# Editing a minibinder against a Lactobacillus sigma factor domain protein

The target is a Lactobacillus protein containing an RNA polymerase sigma factor 70 region 4 type 2 domain. The site combines a helical surface, where hydrophobic and positively charged residues mix, with the loop running to the end of the chain shown.

Target sequence: MARSKFKDEVANNAHRFFINKLPELLAFAGCHEDVLLSGRDFSEPKVSSSKKNSAETVIFRVDSARIYLEAVKDTLNSMDEIYKKIIQLCYLSNLRNFEVAERLGYSERTINNYKTKALKLFAVRFIAMQLKNGIDSNHIFDLTKIKIQA

Starting minibinder, 89 residues: SDEEEAVLAQAERDIALGEELMELLPNAPYRKILREHGDRFREYLAQYRAATDPAQRAELRSALETSRLFFPAMYELAEELRRARARQQ

Folding the sequences together gives this model.
């Protein structure tokens, strides 16, 4: 299991989604992360159907990746501006917490607290936005699931 | 345990809200996710009532508290879907 960054496990799940899964989704979709920063529609990336790959598998993953990315974008856009901006700066612009604090005019302690809240809000709202975008309920990224220690 | 009583009282309100949401959401995929979330919530609540280990209780309390964020998000989805259907008519 990846190292725990936060005391709250839902925040850890969302953190791991942004550092591990989101780059993978962007790569499969052929999208630059800027599409999530601007809030506008995706750039039209050229994704070739390579006959060297399993065509059905490649096409499915690309289409699925774009649907998940739309859900990520919708989730961020549904959040209060401060929380949306913190996630964008921390995970899409790769700023450290003190740099985010300096840019937004808060203390680093405040940014740490807001980041935890932003990740939890993202995790919860992301469920709803995946459903809205037509993702099957059996394929939802549910970042709110935690493993309770036995 | 004033803290425990507060957690349990909030959990009962969350369950009631989840049941209300089941009537508001329009189709099976949304209801399935809400039902699965409700079942998991009730399991966490049962474990919280039984747990004596402080670390385990803290994790369960965090899971229950996160469920409170879920219900407003699902209400917003339900309202968005209702507005979208009204625009199509």
């Amino acid at each position: 299991m990846a190292r725990s960054k936060f005391k709250d496990e839902v925040a850890n799940n969302a953190h791991r989604f942004f550092i591990n899964k989101l780059p993978e989704l962007l790569a499969f979709a052929g999208c630059h992360e800027d599409v999530l920063l601007s809030g506008r529609d995706f750039s039209e990336p050229k994704v070739s159907s390579s006959k060297k790959n399993s065509a059905e598998t490649v096409i499915f993953r690309v289409d699925s990746a774009r649907i998940y990315l739309e859900a990520v974008k919708d989730t961020l856009n549904s959040m209060d501006e401060i929380y949306k901006k913190i996630i964008q700066l921390c995970y899409l612009s790769n700023l450290r917490n003190f740099e985010v604090a300096e840019r937004l005019g808060y203390s680093e302690r405040t940014i740490n607290n807001y980041k935890t809240k932003a990740l939890k809000l993202f995790a919860v709202r992301f469920i709803a936005m995946q459903l809205k975008n037509g993702i099957d309920s059996n394929h939802i990224f549910d970042l709110t699931k935690i493993k309770i220690q036995a | 345990s004033d803290e425990e009583e507060a957690v349990l009282a909030q959990a009962e309100r969350d369950i009631a809200l989840g049941e209300e949401l089941m009537e508001l959401l329009p189709n099976a995929p949304y209801r399935k996710i809400l039902r699965e979330h409700g079942d998991r919530f009730r399991e966490y609540l049962a474990q919280y009532r039984a747990a004596t280990d402080p670390a385990q209780r803290a994790e369960l309390r965090s899971a229950l508290e996160t469920s409170r964020l879920f219900f407003p998000a699902m209400y917003e989805l339900a309202e968005e879907l209702r507005r979208a259907r009204a625009r199509q008519q």

The binder's third helix lies along the target's V124, R125, I127, A128 and K132. Its second helix meets the target's L131 and the loop from S137 onward. Each design is made from the template, meaning the best design so far. All structures and binding outcomes here come from computation, and none has been measured.

1. What happens with Y to M at position 44 and L to Y at position 69? The pair is predicted to weaken binding, so the template stays. In the template, Y44 on helix 2 touches the target's I146 and I148 and hydrogen-bonds to the I146 backbone, while L69 on helix 3 rests against the target's K120, L121 and V124. The edited complex cannot be modelled reliably, and neither edit can be blamed alone.

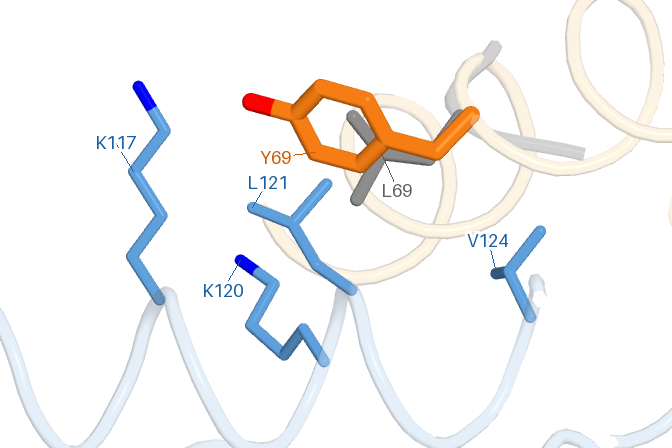
L to Y at position 69 near the target's K117, K120, L121 and V124, with the old side chain gray, the new one orange and target residues blue. These views use one predicted model apiece and draw its polar contacts as dashes; some don't hold up in repeat predictions, and the text doesn't count them.

2. How about I to L at position 33 with E to Y at position 76? This design is predicted to be strongly deleterious and is dropped. The template's I33, on helix 2, nestles among the target's L131, S137 and I140, and its E76, on helix 3, forms a salt bridge with target R125. Tyrosine lacks that charge, but without a dependable structure the cause remains open.

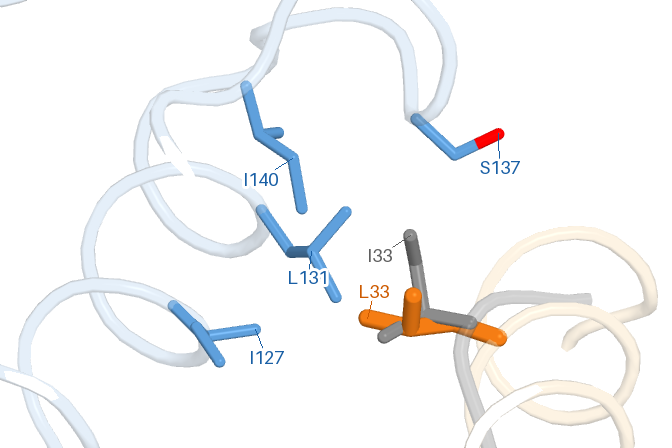
I to L at position 33, with the target's I127, L131, S137 and I140.

3. What does P to D at position 29 do? It is predicted to strengthen binding and enters the template. Proline on helix 2 only grazes the target's L131 and S137, whereas aspartate hydrogen-bonds to both the backbone and side chain of S137. These bonds plausibly outweigh the nearby negative charge of target D136 and the loss of binder Y44's hydrogen bond.

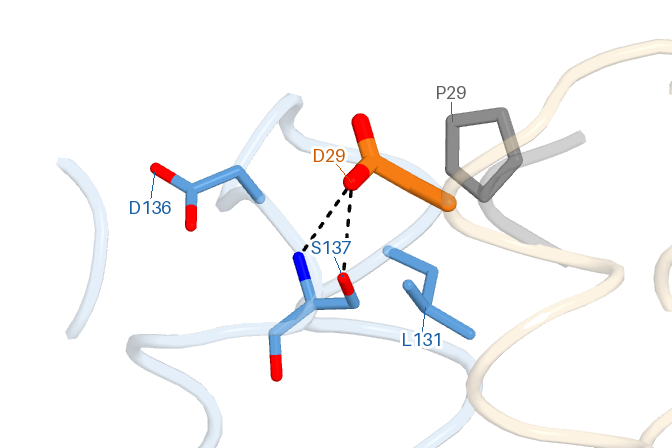
P to D at position 29, with the target's L131, D136 and S137.

4. Does Y to F at position 30 matter? The edit is predicted to be deleterious, and tyrosine stays. Phenylalanine at this helix 2 position still touches the target's L131 and also reaches A128. The contacts do not explain the decline, though the missing hydroxyl suggests that a polar group is useful here.

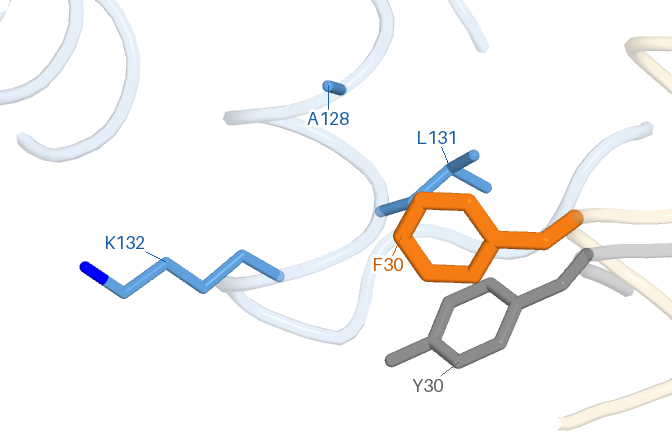
Y to F at position 30, with the target's A128, L131 and K132.

5. What comes of P to K at position 26 plus Y to H at position 30? Together they are predicted to strengthen binding greatly, and both are carried forward. Histidine keeps the contact with target L131 and adds a hydrogen bond to its backbone. Position 26, in a binder loop, makes no lasting target contact before or after. The new bond is an appealing explanation, but the two edits are not separated here.

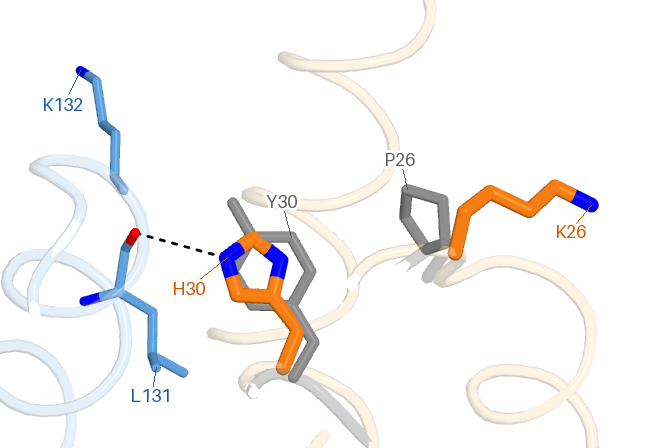
Y to H at position 30 and P to K at position 26, with the target's L131 and K132.

6. And R to S at position 68? This edit is predicted to be neutral and is not kept. Neither side chain at this helix 3 position consistently reaches the target, which probably explains why size and charge matter so little.

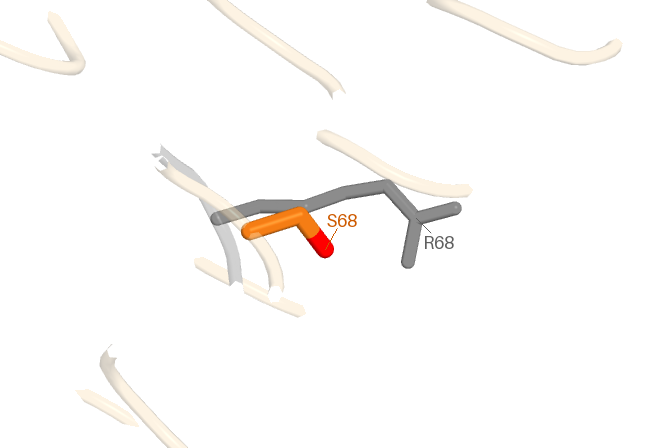
R to S at position 68, with no target residue near enough to draw.

7. How does E to Q at position 76 fare? Predicted binding is about the same, so the template keeps glutamate. Glutamine has a similar shape but no charge, and the salt bridge to target R125 disappears. That bridge appears dispensable, perhaps because water competes for surface charges.

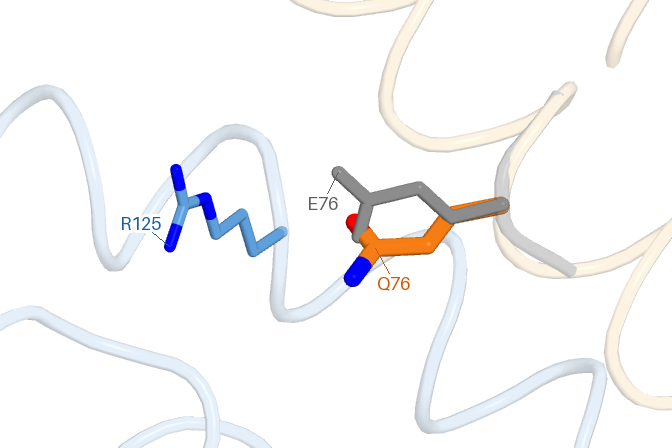
E to Q at position 76, with the target's R125.

8. What follows from F to K at position 70? It is predicted to weaken binding sharply and is discarded. The template's F70, on helix 3, presses against target I127. No trustworthy arrangement emerges for the lysine design, but putting a charge on this hydrophobic surface is likely to be costly.

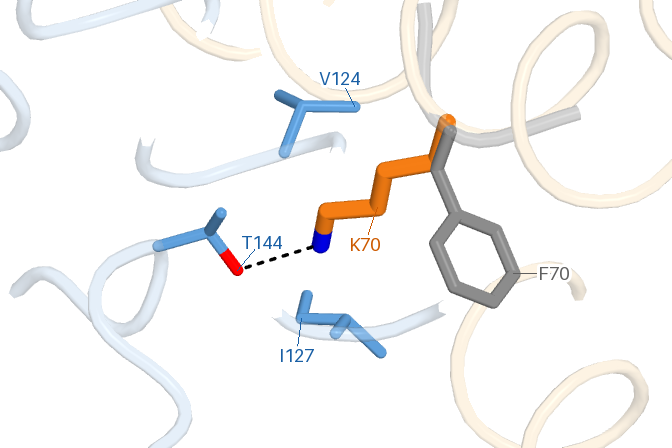
F to K at position 70, with the target's V124, I127 and T144.

9. What about H to A at position 30? The edit is predicted to be strongly deleterious, so histidine remains. Alanine loses the hydrogen bond to the target's L131 backbone and hardly reaches that residue. Together with the phenylalanine result, this suggests that the position needs both bulk and a polar group.

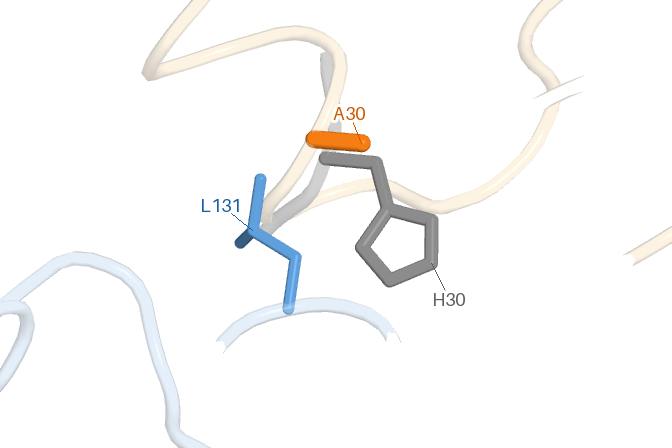
H to A at position 30, with the target's L131.

10. What does I to L at position 33 do alone? It is predicted to weaken binding, and isoleucine is retained. Leucine touches the same target residues, L131, S137 and I140, but binder H30 loses its hydrogen bond and binder K32 loses contact with S137. Moving the side chain's branch point may unsettle these neighbours.

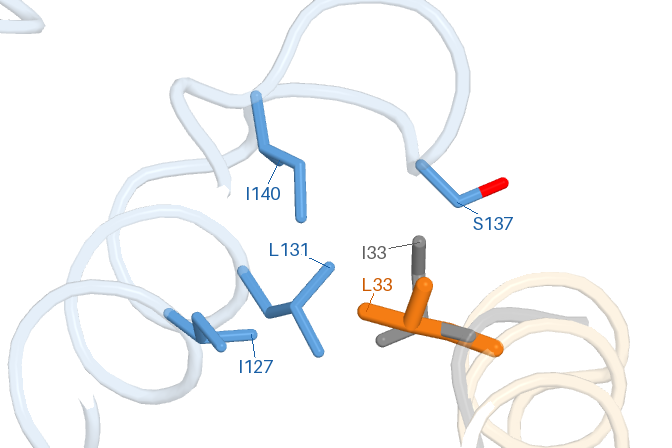
I to L at position 33, with the target's I127, L131, S137 and I140.

11. How does L to W at position 77 turn out? Binding is predicted to weaken greatly, leaving the template as it is. Both side chains on helix 3 touch target K132. With tryptophan, however, binder H30 loses its hydrogen bond to target L131, and binder H37 loses one to target D142. The large ring may shift how the whole binder sits.

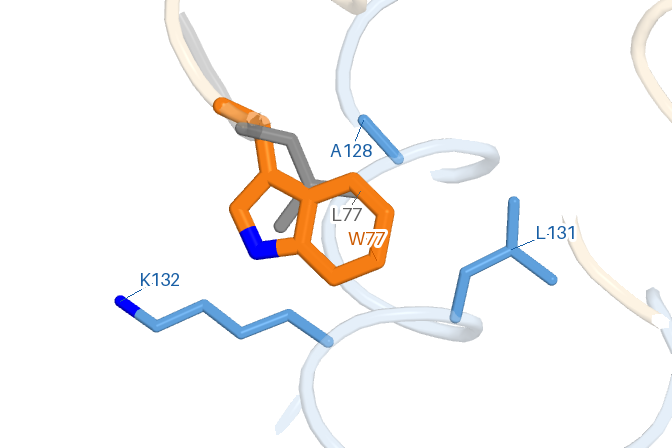
L to W at position 77, with the target's A128, L131 and K132.

12. What is the effect of P to L at position 72? It is predicted to be beneficial and joins the template. Neither residue has a persistent target contact, though binder T66 moves from the target's V10 and K120 to T144. Proline disrupts a helix's backbone hydrogen bonds, so the gain may come from a more regular helix 3.

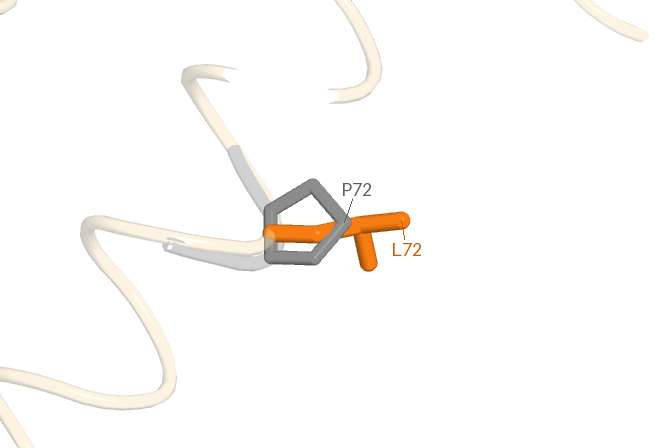
P to L at position 72, with no target residue near enough to draw.

13. What happens with Q to R at position 56 and L to V at position 77? The combination is predicted to be neutral, and neither helix 3 edit is adopted. Where glutamine skims the target's tail, arginine lies against I148, Q149 and A150 and hydrogen-bonds to the Q149 backbone. Valine keeps contact with target K132 and adds A128. Either these contacts contribute little, or the edits offset each other.

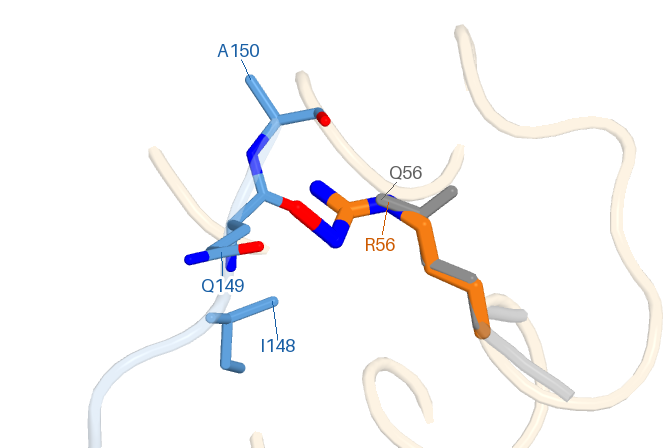
Q to R at position 56, with the target's I148, Q149 and A150.

14. Does E to Q at position 80 make a difference? It is predicted to leave binding essentially unchanged, so glutamate stays. The salt bridge from helix 3 to target K132 gives way to glancing contact with M129 and K132. This charge pair also seems to contribute little.

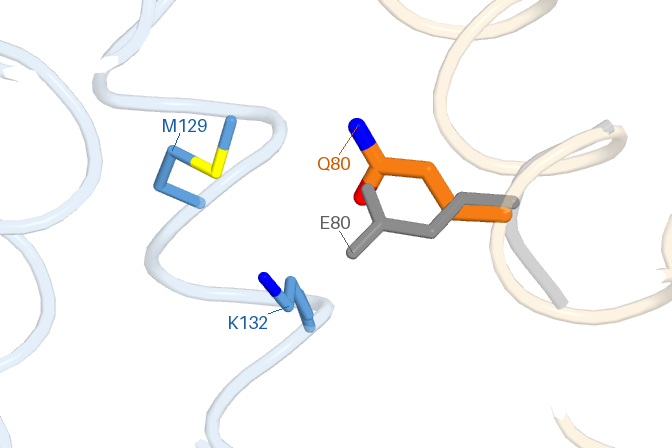
E to Q at position 80, with the target's M129 and K132.

15. What does A to W at position 63 bring? The edit is predicted to be neutral and is left out. Alanine on helix 3 scarcely meets the target's I146 and I148, while tryptophan leans on I146 and hydrogen-bonds to the T144 backbone. The binder's Y44 and T66 gain hydrogen bonds as its H37 and R40 lose them, so the changes may cancel.

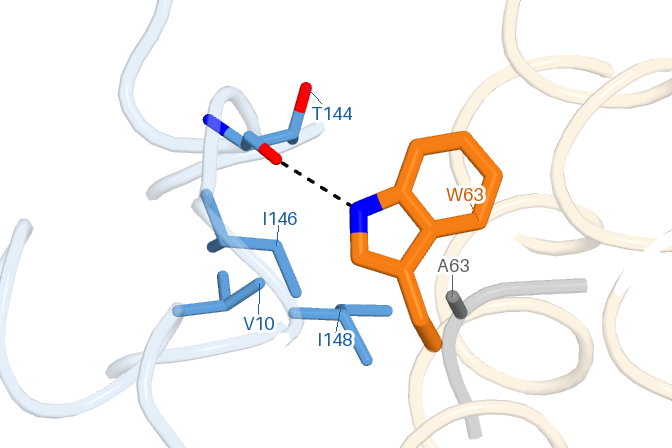
A to W at position 63, with the target's V10, T144, I146 and I148.

16. And E to D at position 59? Predicted binding hardly moves, and the template stands. Glutamate on helix 3 brushes the target's I148 and Q149, and the shorter aspartate has no regular contact. There is apparently little to lose here.

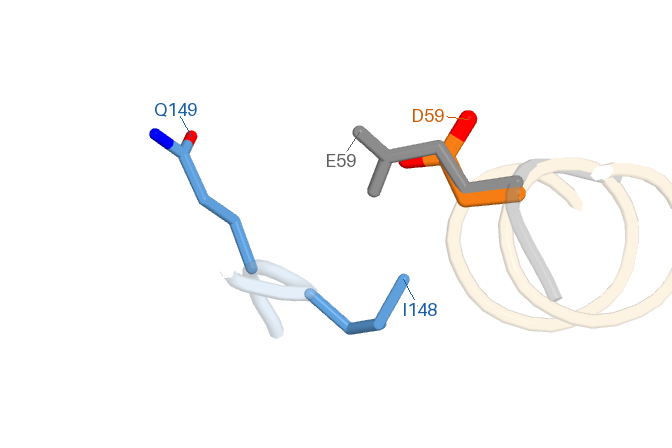
E to D at position 59, with the target's I148 and Q149.

The best overall is design 12, which is predicted to bind far more strongly than the start and has a confidently modelled interface. It carries P to K at position 26, P to D at position 29, Y to H at position 30 and P to L at position 72.

Final sequence: SDEEEAVLAQAERDIALGEELMELLKNADHRKILREHGDRFREYLAQYRAATDPAQRAELRSALETSRLFFLAMYELAEELRRARARQQ

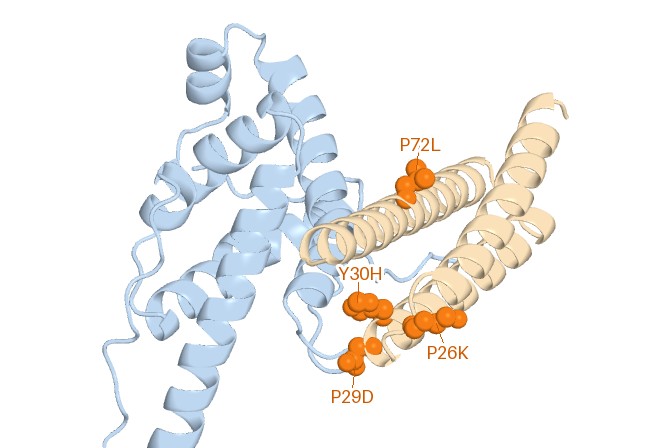
The final complex, with the target pale blue, the binder pale orange and side chains that differ from the start as orange spheres.

The predictions favor a binder that fits closely around the target's L131 and S137. On helix 2, that means a small hydrogen-bonding residue such as aspartate at 29, a polar ring such as histidine at 30, and isoleucine at 33. On helix 3, they favor hydrophobic F70 against target I127, a modest aliphatic side chain at 77, and leucine over proline at 72.

They disfavor alanine or phenylalanine at binder position 30, leucine at 33, lysine at 70 and tryptophan at 77. Either salt bridge from binder position 76 or 80 can be removed singly at little predicted cost, and the designs with extra contacts along the target's tail show no predicted gain.